The starting design is a 123-residue nanobody that sits against a ricin-type beta-trefoil lectin protein from Actinomycetes, mostly on its loops. All structures and binding effects here are computed predictions, with no experimental measurement behind them.

Target sequence: MSRTRKRQMIRAAAVTGAALFTLAAGLTAPAHATPAAPGSFFTIRPDHARGSMCLDVAHASAAHGADVVQARCTPGNRNQHWTLVPLGGNLFEIRPRHAGNKCLDVANASRAHGADVIQGGRCTGGSNQAWFFRGSTETSRGQVVPSIGGLVEVRPSHARSMCLDVAHLSIAHGANVLQGRCWNGPNQLWRFTPAR

Starting nanobody: QVQLVESGGGLAQAGGSLRLSCAASGRTSSIAVMAWFRQPPGKEREFVAAGLFEEGATYYADSVKGRFTISRDNAKNTVYLQMNSLKPEDTAVYYCAAELKYYTNPNDGFDYWGQGTQVTVSS

The predicted pose of the binder on its target:
């Protein structure tokens, strides 16, 4: 059972004199970030679009090679829900809910900036379908995962200097998602948010 | 095919202001994103601000939000960085960079870079 939401309650140190200060000092539980636990489903949202856009398999296609895009977040769209499947070594498959035998995939295992990111037709175990996270992370069962609501880079194992990237910082519905060289731009920083 | 020229760097006191300019020439219709980066002494180059040419959106590194403003003059193909409330930590060489609409460089998303302009902020 996860105890994840501790509302911040700022309490002042004890103050002498007019001791009517009800500012309660320091009674905060330790902050506890909630890991994006493998097996649960999340939306994955790029920071530059301020929560309005989601990682999306275009048209909810179940096909190999289906485009992965940025799309307006729509409640209930299973093609915008993703789960992490551990591979060991802090590596994960990222699988869409609508087609759970498919994987987030860098097309042709390309190592190039600008390479397309697609839905792979089967999860092959290839390093171009194995992803790791940097940034606001937590440990879940010995694996490094995103902290819920925190910002992370999502990086493919075969090209570790590359990041999941929304092309050109676009805020458009349908903008392409690709492998881009990591430069710390907001189009390469992603939030994992529980899918409902 | 795109050339970028920065200007406006110099010496400022803490709390002061500077305005950097980046003039783009050549095939400027091929540019998707203009950005400012900086390289502090002894550190790696870091993102400062970016602007989308066609969509008007702007983005800032956390360290400069509220103090720096990126803007552009479409008629002059010029991007500005207004730097207010300067701190000694803002001391760096500032670079203008452009990302093209096409992916022509497999190793870097920013295809063109200016030569850099020094900004020095004294306490």
């Amino acid at each position: 059972m996860s105890r994840t939401r501790k509302r911040q309650m700022i309490r002042a140190a004890a103050v002498t004199g007019a001791a009517l200060f009800t500012l309660a000092a320091g009674l905060t539980a330790p902050a506890h970030a909630t890991p994006a636990a493998p097996g649960s489903f999340f939306t994955i949202r790029p920071d530059h679009a301020r929560g309005s856009m989601c990682l999306d398999v275009a048209h909810a296609s179940a096909a190999h090679g289906a485009d992965v895009v940025q799309a307006r977040c729509t409640p209930g769209n299973r093609n915008q829900h993703w789960t992490l499947v551990p591979l060991g070594g802090n590596l994960f498959e990222i699988r869409p809910r609508h087609a759970g035998n498919k994987c987030l995939d860098v097309a042709n295992a390309s190592r190039a900036h600008g390479a397309d990111v697609i839905q792979g037709g089967r999860c092959t175990g290839g390093s171009n379908q194995a992803w790791f996270f940097r940034g606001s992370t937590e440990t879940s069962r010995g694996q490094v995962v995103p902290s819920i609501g925190g910002l992370v880079e999502v990086r493919p194992s075969h090209a570790r200097s590359m990041c999941l990237d929304v092309a050109h910082l676009s805020i458009a519905h349908g903008a392409n998602v690709l492998q881009g060289r990591c430069w710390n731009g907001p189009n390469q920083l992603w939030r994992f948010t529980p899918a409902r | 095919q795109v050339q970028l020229v920065e200007s406006g760097g110099g010496l400022a006191q803490a709390g002061g202001s500077l305005r950097l300019s980046c003039a783009a020439s050549g095939r400027t219709s091929s540019i998707a994103v203009m950005a400012w980066f900086r390289q502090p002494p002894g550190k790696e180059r870091e993102f400062v601000a970016a602007g989308l040419f066609e969509e008007g959106a702007t983005y800032y590194a956390d360290s400069v939000k509220g103090r720096f403003t990126i803007s552009r003059d479409n008629a002059k193909n010029t991007v500005y960085l207004q730097m207010n409330s300067l701190k000694p930590e803002d001391t760096a060489v500032y670079y203008c960079a452009a990302e093209l609409k096409y992916y022509t460089n497999p190793n870097d998303g920013f295809d063109y870079w200016g030569q850099g302009t020094q900004v020095t902020v004294s306490s």

Residues are numbered sequentially along each chain, not by an antibody scheme. The target's His168 is surrounded by the nanobody's Ala32 and Val33 from CDR1 and Glu99, Lys101 and Tyr103 from CDR3. Beside it, target Leu169 meets Val33 and the CDR2 residues Leu52 and Tyr59. Target Trp183 rests against framework Phe37 and Phe47 and CDR3 Phe110, while other parts of CDR3 reach target His113 and Arg181.

## Step 1: position 110

Phe110→Tyr is predicted to diminish binding sharply. The binder's phenylalanine lies against target Trp183, and the variant cannot be placed reliably. Tyrosine adds only a hydroxyl, so perhaps this aromatic cluster has no room or partner for one. The starting design stays.

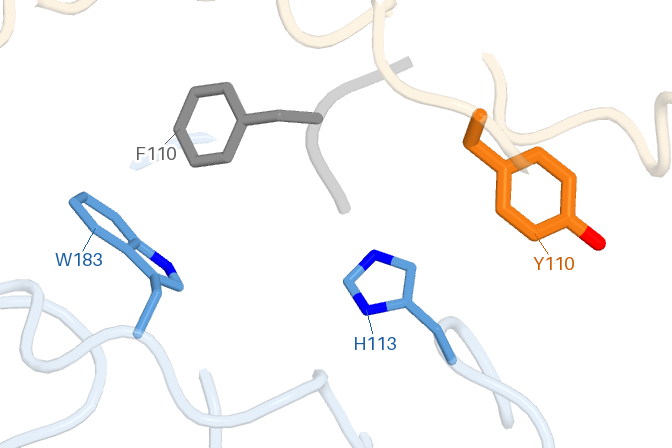
Phe110→Tyr overlaid on the earlier pose near target His113 and Trp183, with the old side chain gray, the new one orange and target residues blue. Each close-up shows one of several predicted models, with close polar atoms joined by dashes; the discussion ignores those that don't recur across predictions.

## Step 2: positions 105 and 110

Together, Asn105→Lys and Phe110→Met are expected to hurt badly, and neither is kept. In CDR3, Asn105 only grazes target His113, whereas Phe110 offers Trp183 a flat ring that flexible methionine may imitate poorly. The variant's pose is uncertain, and either change could be responsible.

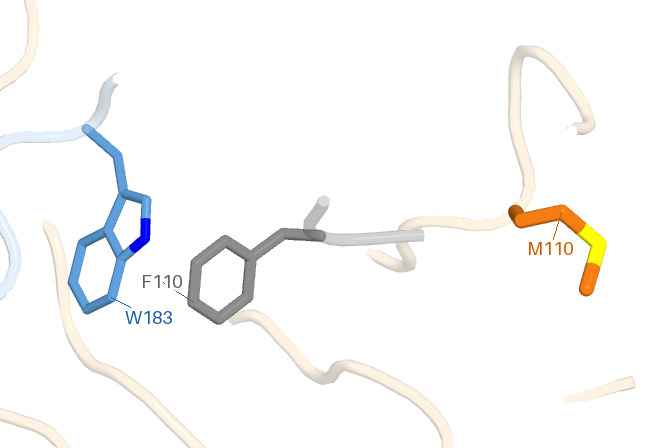
Phe110→Met overlaid on the earlier pose beside target Trp183.

## Step 3: positions 101 and 109

Lys101→Ser with Gly109→Pro, both in CDR3, is expected to hurt and is set aside. Lys101 hydrogen-bonds to target His168 through its backbone, which serine could also do, and Gly109 just brushes His113 and Arg181. No dependable pose emerges, and the old contacts do not explain the result.

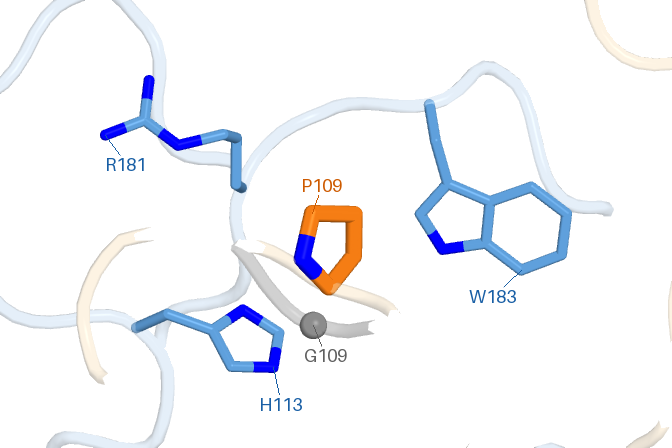
Gly109→Pro with target His113, Arg181 and Trp183.

## Step 4: positions 52 and 103

A large drop in binding is predicted for Leu52→Met with Tyr103→His, so the starting design stands. Binder Leu52 leans on target Leu169, and Tyr103 spans His113, Gly114, His168 and Leu178 while hydrogen-bonding to His168. A smaller, more polar ring may cover that patch less well, but the variant has no trustworthy pose and the methionine may contribute.

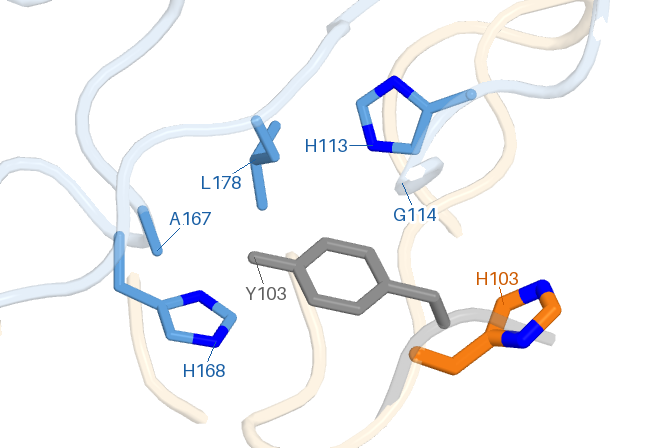
Tyr103→His overlaid on the earlier pose among target His113, Gly114, Ala167, His168 and Leu178.

## Step 5: positions 52 and 107

Leu52→Thr and Asn107→Ile leave predicted binding about the same and are not adopted. Threonine still touches target Leu169, binder Glu55 reaches Ser170, and Tyr59 gains a hydrogen bond to the Leu169 backbone. In CDR3, however, the backbone hydrogen bonds from position 107 to target Arg181 and from Pro106 to His113 disappear. The gains and losses may simply cancel.

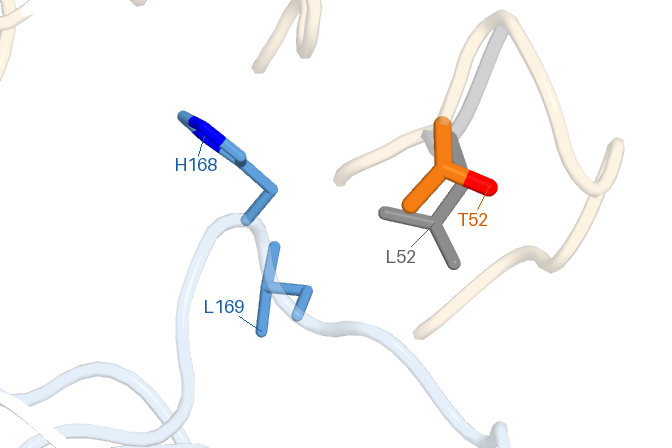
Leu52→Thr beside target His168 and Leu169.

## Step 6: positions 52 and 110

Combining Leu52→Ala with Phe110→Asn is predicted to diminish binding, and both are dropped. The pair strips hydrophobic surface from the binder opposite target Leu169 and Trp183. That is a plausible cause, though without a reliable pose it remains an inference.

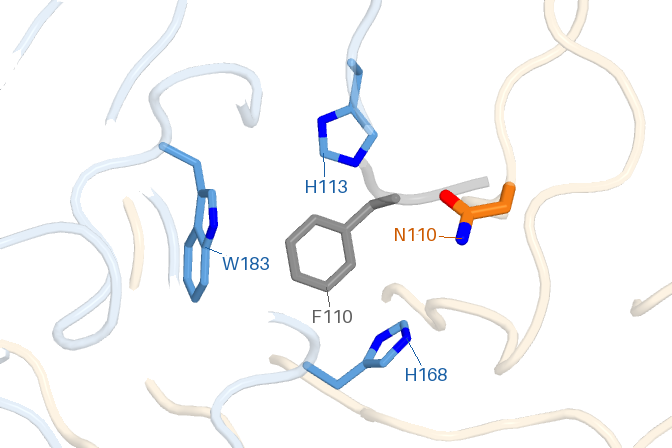
Phe110→Asn overlaid on the earlier pose near target His113, His168 and Trp183.

## Step 7: positions 59 and 109

Tyr59→Ser plus Gly109→Lys is expected to hurt severely and goes no further. Binder Tyr59 lies against target His48, Leu169 and Pro186 and hydrogen-bonds to the His48 backbone. Serine keeps a hydroxyl but is probably too short to do either job. The pose is unresolved, and the lysine's share is unknown.

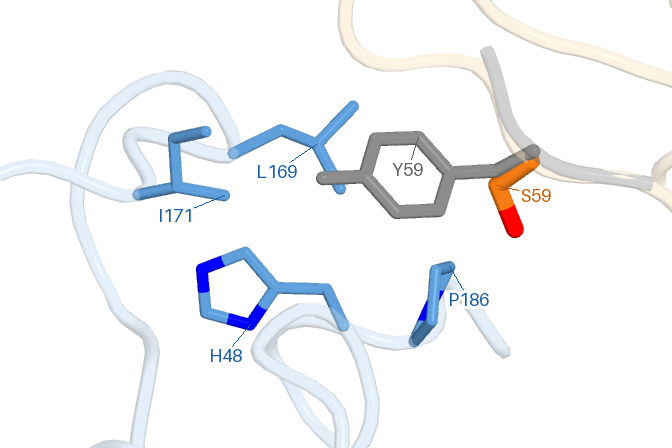
Tyr59→Ser overlaid on the earlier pose near target His48, Leu169, Ile171 and Pro186.

## Step 8: positions 59 and 99

With Tyr59→Leu and Glu99→Thr, predicted binding falls, and the starting design remains the best design so far. Leucine cannot reproduce the tyrosine's side-chain hydrogen bonding, and threonine may not reach target His168, to which Glu99 is hydrogen-bonded. Either loss could matter, since the variant's placement is uncertain.

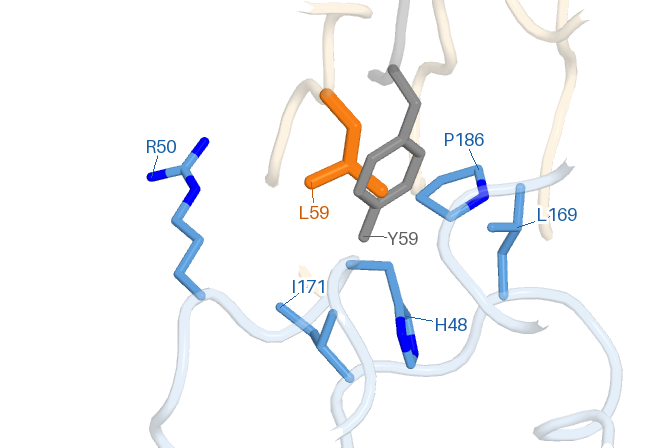
Tyr59→Leu with target His48, Arg50, Leu169, Ile171 and Pro186.

## Step 9: position 52

Leu52→Asn is predicted to boost binding greatly, and it becomes the best design so far. Where leucine rested on target Leu169, asparagine hydrogen-bonds to the backbone of His168. The rest of CDR2 engages more closely: Glu55 meets target Ser170, Ala57 meets Ile171, and Tyr59 bonds to the Leu169 backbone, although CDR3 Asp108 slips off Arg181.

This change comes alone, so the credit is its own. An amide apparently suits the target's backbone here better than a hydrocarbon suits the neighboring leucine.

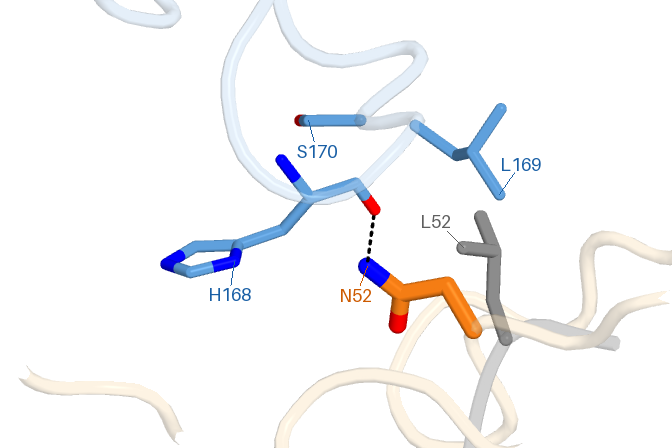
Leu52→Asn beside target His168, Leu169 and Ser170.

## Step 10: positions 100 and 103

Leu100→Phe with Tyr103→Asp is expected to hurt, and neither is retained. Binder position 100 only skims target His168 with either side chain. Aspartate at 103 gives up the tyrosine's broad contact with His113, Gly114, His168 and Leu178, leaving a faint touch on His113. The missing ring is the likelier cause.

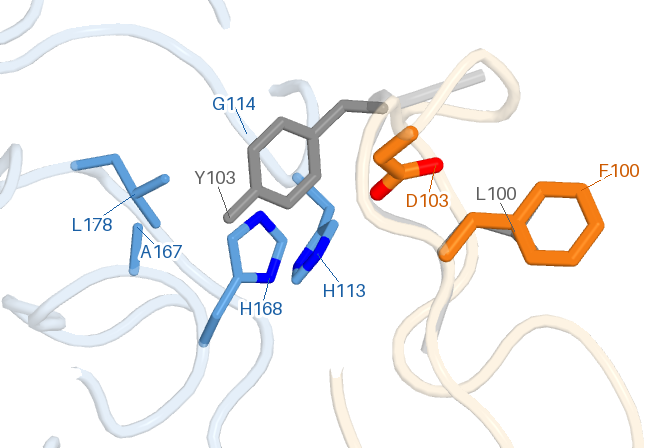
Tyr103→Asp and Leu100→Phe with target His113, Gly114, Ala167, His168 and Leu178.

## Step 11: positions 100 and 108

Leu100→Ala and Asp108→Gly are expected to help, and both carry forward. Position 100 stays at the margin of target His168. Asp108 made only glancing contact with His113 and Arg181, whereas glycine forms a backbone hydrogen bond to Arg181. Its conformational freedom may let CDR3 reach the arginine, though the alanine could also contribute.

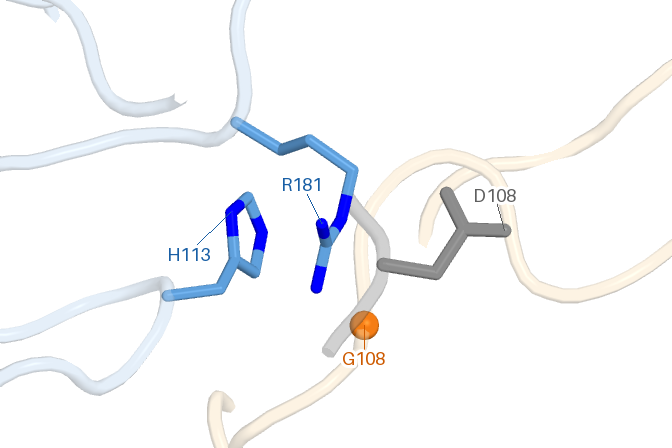
Asp108→Gly near target His113 and Arg181.

## Step 12: positions 108 and 109

Binding is predicted to diminish with Gly108→Ala and Gly109→Lys, so both glycines stay. The lysine looks productive, lying along target His113 and Trp183 and forming a salt bridge with Asp165. But position 108 loses its backbone bond to Arg181, and binder Phe47 leaves target Pro186. The new charge pair apparently does not make up for the disturbance.

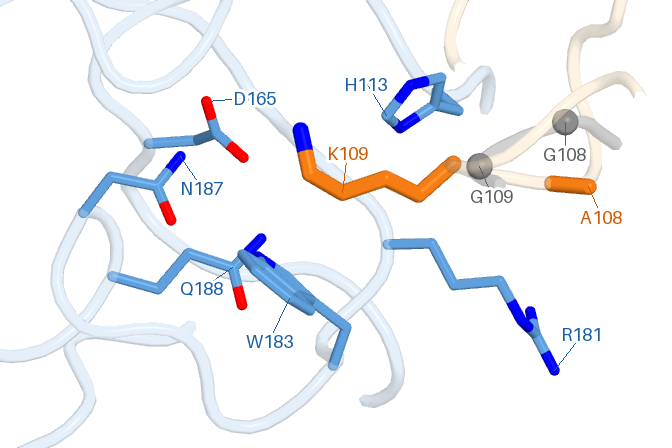
Gly109→Lys and Gly108→Ala with target His113, Asp165, Arg181, Trp183, Asn187 and Gln188.

## Step 13: positions 28 and 109

Thr28→Leu with Gly109→Pro is predicted to boost binding, and the pair joins the best design so far. CDR1 position 28 has no lasting target contact before or after. Proline, replacing a barely engaged glycine, nestles against target Arg181 and Trp183 and makes a backbone hydrogen bond to His113, while binder Pro106 leaves Ala112.

Proline is the likelier contributor, and it may also stiffen the loop. It was part of an unfavorable pair in step 3, so the accompanying change or the surrounding sequence, now including Gly108, seems to matter.

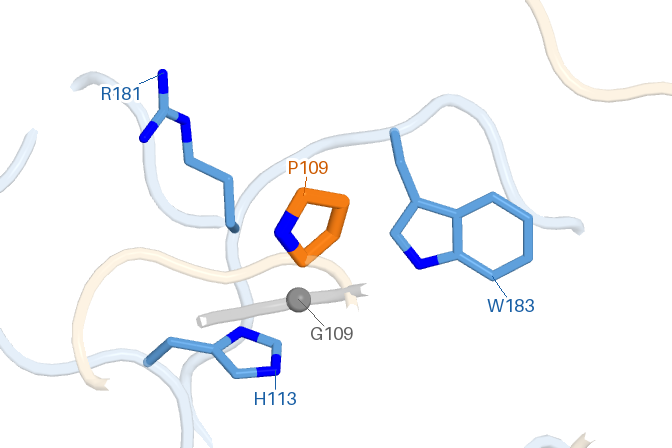
Gly109→Pro among target His113, Arg181 and Trp183.

## Step 14: positions 52 and 103

Asn52→Ser and Tyr103→Trp are expected to hurt a great deal and are discarded. Tryptophan covers the same target patch as tyrosine, with a hydrogen bond to His113 instead of His168. Serine loses the bond to the His168 backbone, and binder Ala57 parts from Ile171. This undoes much of step 9, suggesting that serine is too short, although the bulkier ring may share the blame.

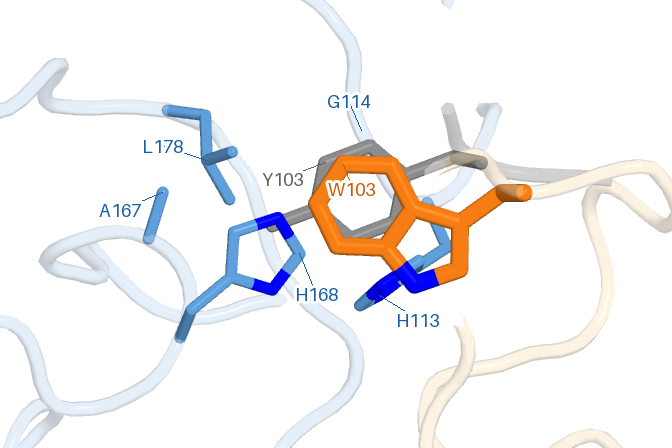
Tyr103→Trp with target His113, Gly114, Ala167, His168 and Leu178.

## Step 15: positions 57 and 104

The pair Ala57→Val and Thr104→Gln is expected to help and is kept. Valine preserves the CDR2 contact with target Ile171 and offers it more hydrophobic surface, while CDR3 position 104 still makes no steady contact. Binder Tyr59 trades its backbone partner from Leu169 to His48, Glu55 no longer rests against Ile171, and Pro109 loses its bond to His113. A snugger fit at 57 is plausible, but these mixed shifts do not settle the cause.

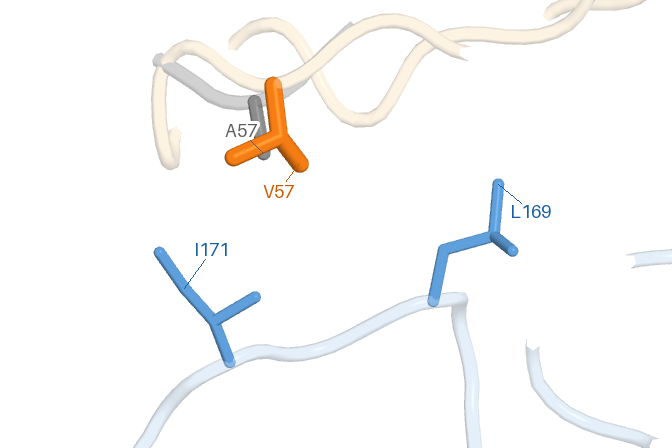
Ala57→Val beside target Leu169 and Ile171.

## What this target wants

The best design overall comes from step 15 and carries Thr28→Leu, Leu52→Asn, Ala57→Val, Leu100→Ala, Thr104→Gln, Asp108→Gly and Gly109→Pro. It is predicted to bind far better than the start, with a confidently modelled interface.

Final nanobody: QVQLVESGGGLAQAGGSLRLSCAASGRLSSIAVMAWFRQPPGKEREFVAAGNFEEGVTYYADSVKGRFTISRDNAKNTVYLQMNSLKPEDTAVYYCAAEAKYYQNPNGPFDYWGQGTQVTVSS

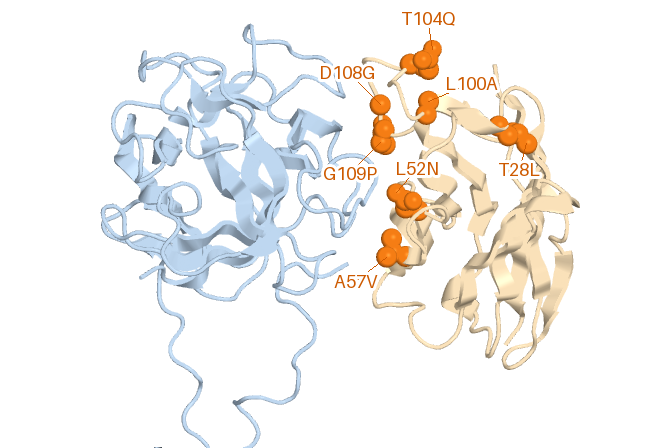
The whole final complex, with the target pale blue, the binder pale orange and side chains that differ from the start as orange spheres.

The predictions favor a binder that grips the target loop from His168 to Ile171 with both hydrogen bonds and nonpolar contacts. The clearest preference is asparagine at binder position 52, bonded to the His168 backbone. Around it, Glu99 and the Lys101 backbone hold His168, Glu55 bonds to Ser170 and the Ile171 backbone, and a small hydrophobic residue at 57 meets Ile171.

They also favor broad rings on the binder: Tyr59 across target His48, Leu169 and Pro186, Tyr103 across His113, Gly114, His168 and Leu178, and Phe110 with the framework phenylalanines around Trp183. Near target Arg181, loop shape seems to count for more than charge, with glycine at 108 and proline at 109 the preferred combination.

The changes to avoid are a hydroxyl on Phe110, shrinking the aromatic residues or Asn52, and adding a salt bridge at the expense of backbone contacts. Only Leu52→Asn and Phe110→Tyr are tested alone, so the other preferences are less certain.